Side-chain substitutions in a minibinder against a Halobacteriovorax polyketide cyclase

The target is a polyketide cyclase from Halobacteriovorax.

Target sequence: MKLKHSITINSPLASVWSTTVDVNNWNKWTPTIETSSLNDESFSLGSSATIKQPDMAESIWTITQFEDKESFTWETSVPGLKMIASHRLVEVNPNETTNILILEVKGLLSFILWPILKGKIRNSLEKENEGLKSFCEQR

Starting binder: SDEALVKFLSESFTEKELRFAYRKLEKLIKKLEKKVAKGDKQAKKDLKVAKRVKANVGRAVKVVKRKRLARGE

Co-folded model of the target and the binder:
Amino acid sequence: MKLKHSITINSPLASVWSTTVDVNNWNKWTPTIETSSLNDESFSLGSSATIKQPDMAESIWTITQFEDKESFTWETSVPGLKMIASHRLVEVNPNETTNILILEVKGLLSFILWPILKGKIRNSLEKENEGLKSFCEQR
Amino acid sequence: SDEALVKFLSESFTEKELRFAYRKLEKLIKKLEKKVAKGDKQAKKDLKVAKRVKANVGRAVKVVKRKRLARGE
């Protein structure tokens, strides 16, 4: 089960990327994060972060794919549910960047809970992208 | 762990949402039991997982209800 949201940001790719990988400061631009803390020295393959979202349990997300200035994927799981989030930047021109968010949910609970999760996930992806856009454009 | 699942469920969903999931799991388990009776080996594995998940959803319902009652709601 998968949802996607894209937004075009009037900011250079390098600027959007630097904001994206600065995981300790995500609560400054997205309402979807109460606290976020990198558990390792660098934001790279195999690193993890502890993430607390409003109205959700705290979770640990581990980076499973990382391509600098392009994309990353991280995941978290509990018995019966796996969440896989990917972030990808596409340069439209030197001053415009599209951010693509994809969340995939797998496992028995994703199937049972999808009618509830679908709306929650869609709202979260939209708010995250809107926060990123506002932050990168207004500073 | 089962404790991690109960914590996730009780902190991420309302009592109403958890009761909905519980009822869906009951229906799924009945379907899986019929398949197991016909010798479906994959359904046997799925049934074990579904029963474990249902038990933890039930525990999460109790946790959410207890917290609501403690707040006087």

All structures and binding outcomes here were computed, not measured.

Step 1 tried E11→Q/F13→Y on the starting binder, which served as the reference, meaning the best design so far. Binder E11 lay against target A57, and F13 against target L113, I116, L117 and K120. The predicted call was far worse. Q11 added contact with target M56 and a hydrogen bond to the A57 backbone, but binder S12 lost its own bond there. Y13 lost K120, and its hydroxyl may have suited that greasy patch poorly.

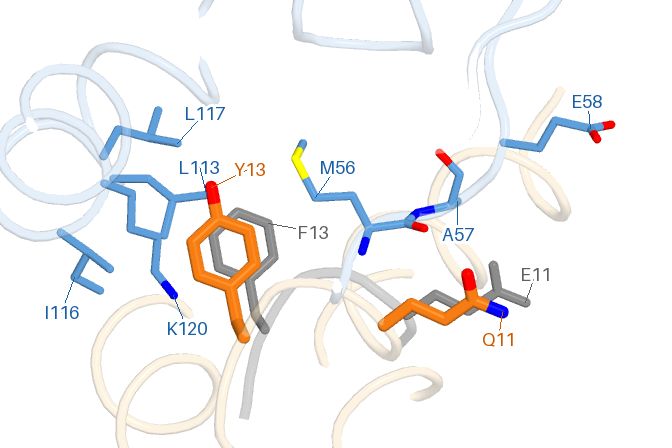
F13→Y and E11→Q near target A57, L113, I116 and L117, with old side chains gray, new ones orange and target residues blue. Here and below, any dashes link polar atoms that lie close in one sampled model; only those that persist from model to model count as bonds in the text.

Step 2 was S1→D/S12→N. Binder S1 only grazed target P79, while S12 hydrogen-bonded to the target's A57 backbone. This variant's predicted affinity decreased relative to the reference. D1 still just brushed P79, and N12 rested on target M56 without the hydrogen bond, a plausible cost.

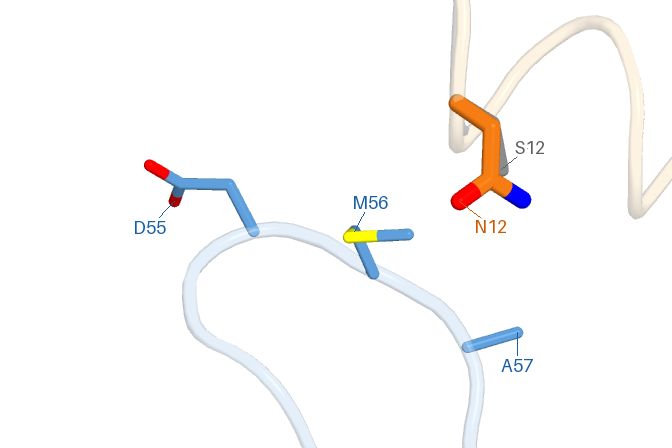
S12→N beside target D55, M56 and A57.

Step 3 paired that serine with binder F8, which covered target A57, V78, L81 and M83. F8→Q/S12→Y seemed to diminish predicted affinity. Y12 reached target M56, L117 and K120, trading the A57 hydrogen bond for a backbone one with K120. Q8 kept only A57, probably a poor substitute for a ring on nonpolar surface.

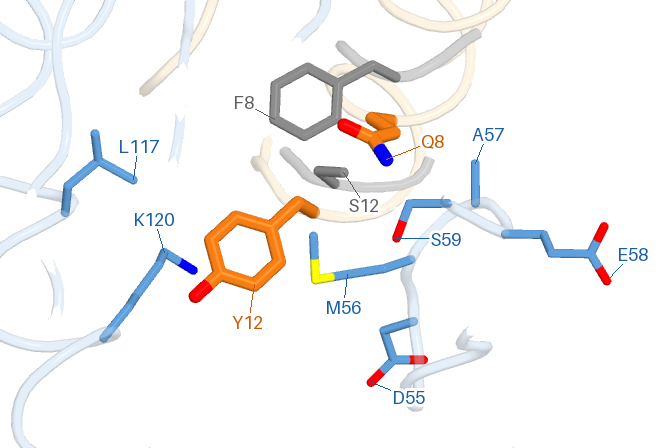
S12→Y and F8→Q near target M56, A57, L117 and K120.

Step 4 made R52→W/V61→I in the binder's third helix, where R52 leaned on target P79 and V61 had no stable target contact. The prediction came out better, and this became the reference. W52 stayed on P79, I61 remained off the interface, and binder L5 lost target V78 and P79. Tryptophan can stack well on proline, but the contacts did not clearly explain the gain.

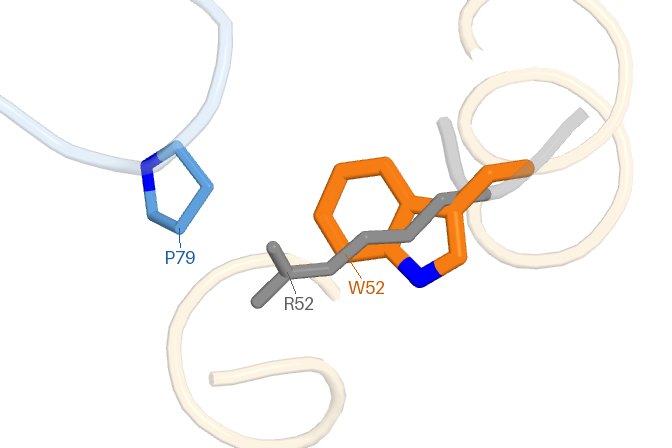
R52→W next to target P79.

Step 5 was E11→M/K24→I, at binder residues touching target A57 and I112, respectively. Modelled affinity fell far below the reference. Both new side chains kept those partners, while contact with target L108 passed from binder V53 to V49. Such small shifts left the drop unexplained, though removing surface charges may have mattered.

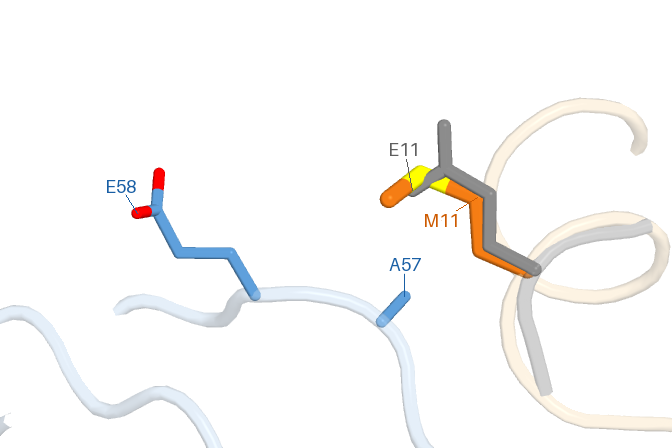
E11→M beside target A57 and E58.

Step 6 tried A4→E/K24→R. Binder A4 had no lasting target contact, and K24 lay on target I112. The pair appeared to enhance predicted affinity and was carried forward. E4 reached target P79, while R24 kept I112, hydrogen-bonded to its backbone and extended to P115. Arginine's long stem and hydrogen-bonding tip plausibly suited this helix, although E4 could share the credit.

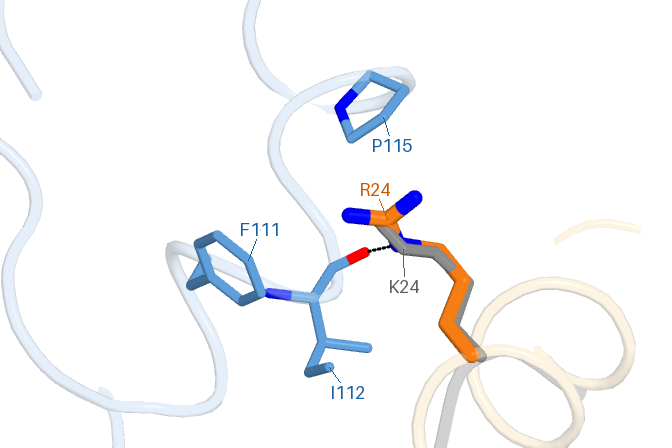
K24→R alongside target F111, I112 and P115.

Step 7, E4→D/S12→K, changed the binder residues that touched target P79 and bonded to the A57 backbone. The computed verdict was far worse. The shorter D4 no longer held onto the target, K12 lay on target M56 without the hydrogen bond, and binder E11 lost A57. Lysine may have been too long to let that segment sit close.

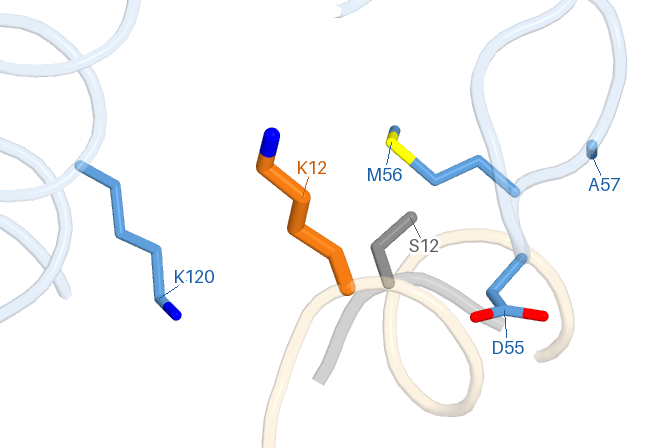
S12→K among target D55, M56, A57 and K120.

Step 8 was W52→R/V53→Y, with binder W52 on target P79 and V53 on L108 and L109. Predicted affinity increased, making this the new reference. The restored R52 had no steady contact, but Y53 spanned target P79, G80, L108 and L109 and hydrogen-bonded to the G80 backbone. Binder L5 picked up P79 and L109, and E4 moved from P79 to V78. Tyrosine probably helped by bridging the target's loop and helix, though it was not tested alone.

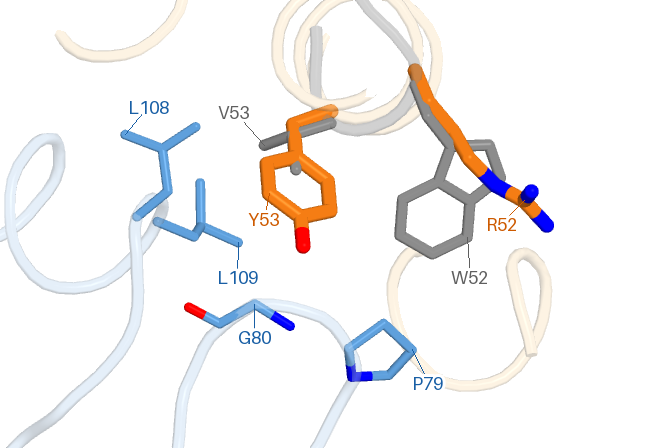
V53→Y and W52→R near target P79, G80, L108 and L109.

Step 9 tried S12→Y/L25→V. Binder S12 now touched target M56 as well as bonding to A57, and L25 sat against target I112. The substitutions seemed to cut predicted affinity sharply. Y12 again exchanged the A57 bond for a backbone bond with target K120. V25 kept I112, but binder E11 lost A57 and Y53 lost P79, suggesting that the binder had settled differently.

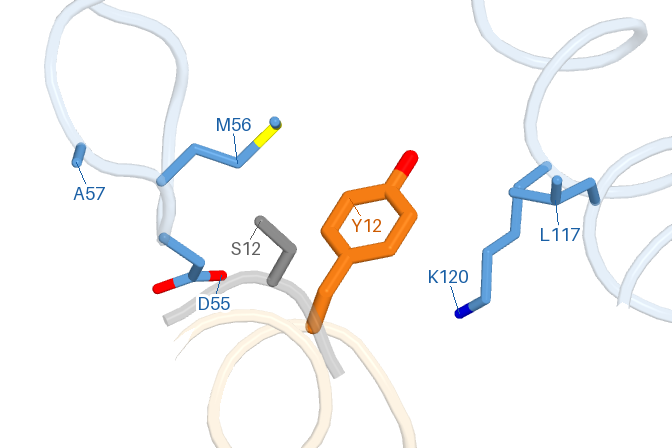
S12→Y near target M56, A57, L117 and K120.

Step 10 was L5→W/Y53→V. Binder L5 touched target V78, P79 and L109, next to the site where Y53 bridged loop and helix. The prediction was far worse. W5 retained only P79, and V53 scarcely reached L108 and L109, with no bond to G80. Thinner packing across this shared patch was the likely cause.

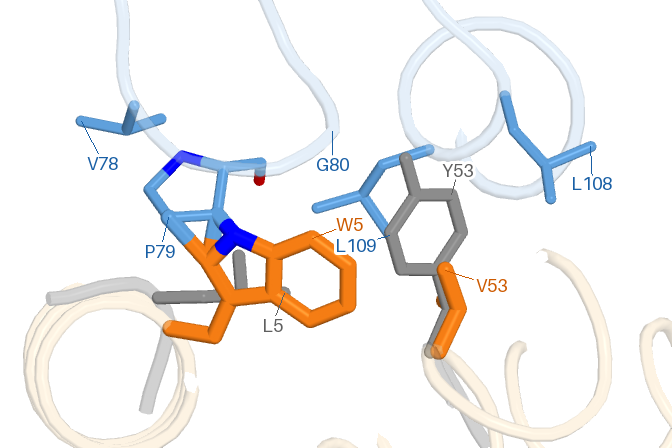
L5→W and Y53→V around target V78, P79, G80, L108 and L109.

Step 11 made L9→F/L25→K, where binder L9 lightly brushed target L109 and L113, and L25 met I112. Predicted affinity dropped far below the reference. The complex could not be modelled reliably, so there were no new contacts to interpret. Extra bulk at 9 or a charge at 25 might have disturbed the binder's own packing.

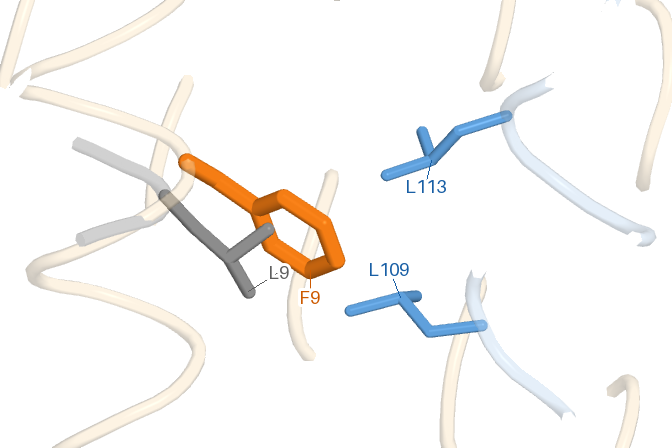
L9→F with target L109 and L113.

Step 12 replaced the binder leucine on target V78, P79 and L109 and the one on I112. L5→V/L25→Y appeared to weaken predicted binding greatly. V5 held only P79 and Y25 stayed on I112, while binder L28 lost target L108 and Y53 lost L109. Both smaller and larger residues at 5 had now shed the same partners, suggesting that leucine's shape mattered.

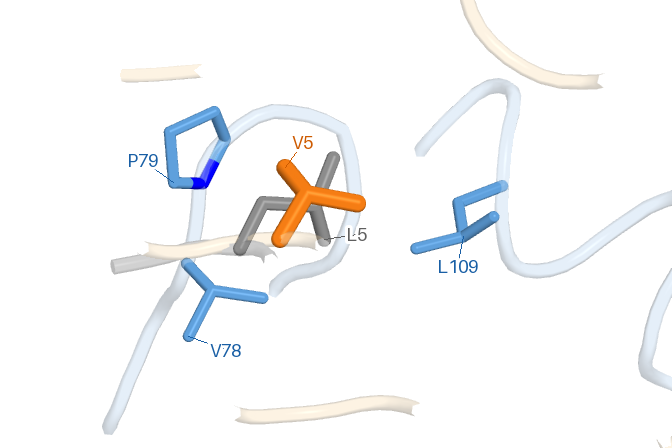
L5→V near target V78, P79 and L109.

Step 13 was F13→M/E17→D. Binder F13 covered target L113, I116, L117 and K120, while E17 touched I116 and formed a salt bridge with K120. The predicted call was about the same, so the reference stayed. M13 kept L113 and L117, and D17 kept I116 without the salt bridge. Binder R24 gained a bond to the target's F111 backbone. Methionine perhaps preserved the essential nonpolar contact, and the salt bridge looked dispensable.

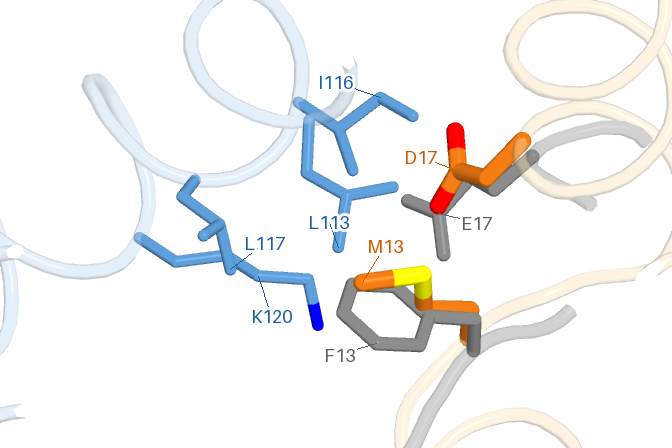
F13→M and E17→D beside target L113, I116, L117 and K120.

Step 14 tried S1→V/E11→V, at binder residues that skimmed target P79 and rested on A57. Computed affinity decreased against the reference. V1 made no steady contact, V11 touched target M56 and A57, and binder D2 reached P79. The added contacts did not explain the loss, but valine's poor fit in helices could have contributed.

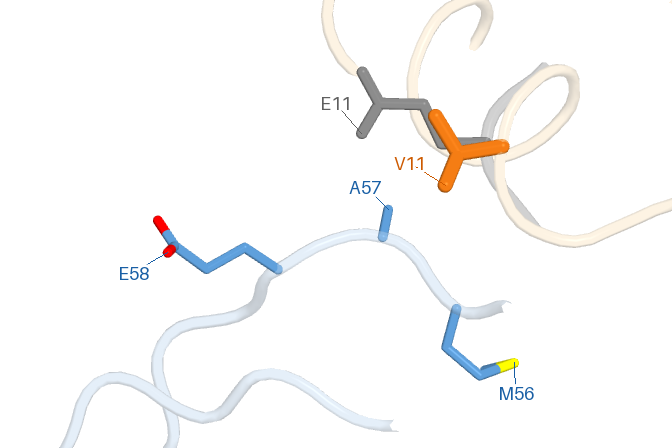
V11, from E11→V, near target M56, A57 and E58.

Step 15 changed binder E11, on target A57, and L25, on I112. E11→W/L25→N seemed to diminish predicted affinity by a wide margin. W11 covered target M56 and A57, while binder S12 lost both M56 and its A57 hydrogen bond. N25 still touched I112. The indole may have displaced S12, and asparagine was probably a poor match for a nonpolar neighbor.

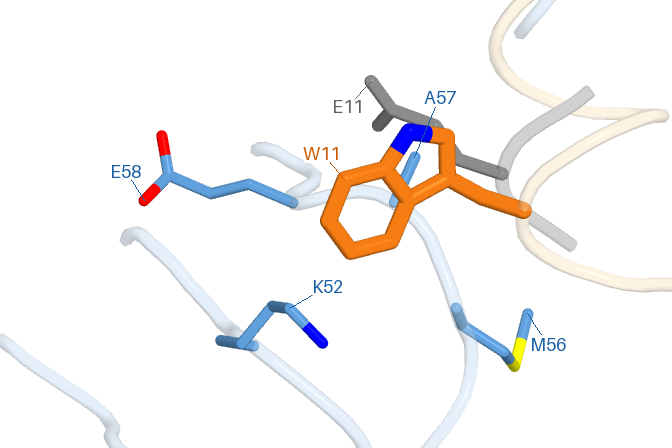
E11→W near target K52, M56, A57 and E58.

Step 16 was S12→N/R24→V. Binder S12 engaged target M56 and A57, and R24 engaged I112 and P115. The modelled result was far worse. N12 kept M56 and, this time, the A57 hydrogen bond, so that bond alone did not ensure a good outcome. V24 kept I112 but lost the backbone bond and P115, and binder E4, L5 and F8 each lost contact with the target's V78–L81 stretch. As with isoleucine earlier, a branched nonpolar residue may have been a poor fit at 24.

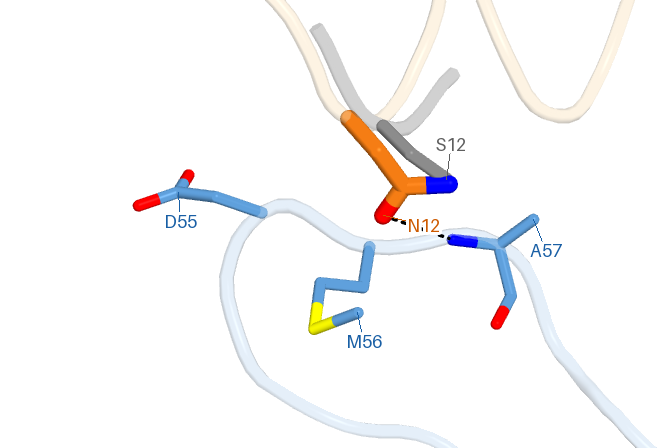
S12→N with target D55, M56 and A57.

The best design was the one from step 8, carrying A4→E/K24→R/V53→Y/V61→I, with position 52 back at arginine. It was predicted to bind far better than the start, with a confidently modelled interface.

Final binder: SDEELVKFLSESFTEKELRFAYRRLEKLIKKLEKKVAKGDKQAKKDLKVAKRYKANVGRAIKVVKRKRLARGE

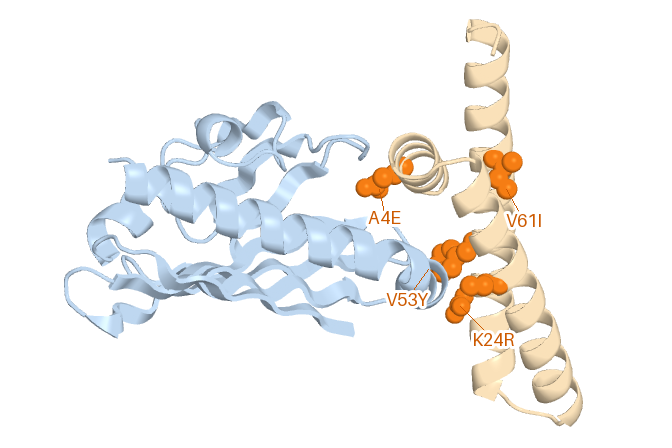
The whole final complex, with the target pale blue, the binder pale orange and side chains that differ from the start as orange spheres.

The predictions favored a mostly nonpolar binder face with well-placed hydrogen bonds to the target backbone, though the paired substitutions make every single-position preference an inference. Around target V78–L81 and L108–L109, they favored binder L5, F8 and a tyrosine at 53 bonding to G80, with E4 at the edge. Along the target helix from L108 to K120, they favored leucine at 25, arginine at 24 bonding to I112, and a nonpolar residue at 13, supported by the untested F20 and L28. Methionine at 13 and loss of the salt bridge from 17 were tolerated together. At target M56 and A57, they favored a small serine at 12 beside glutamate at 11.

The changes to avoid, by these predictions, were larger residues at binder position 12, glutamine at 8, branched nonpolar residues at 24, and the replacements tried for L5, E11 and L25. Touching more of the target did not by itself make a design better.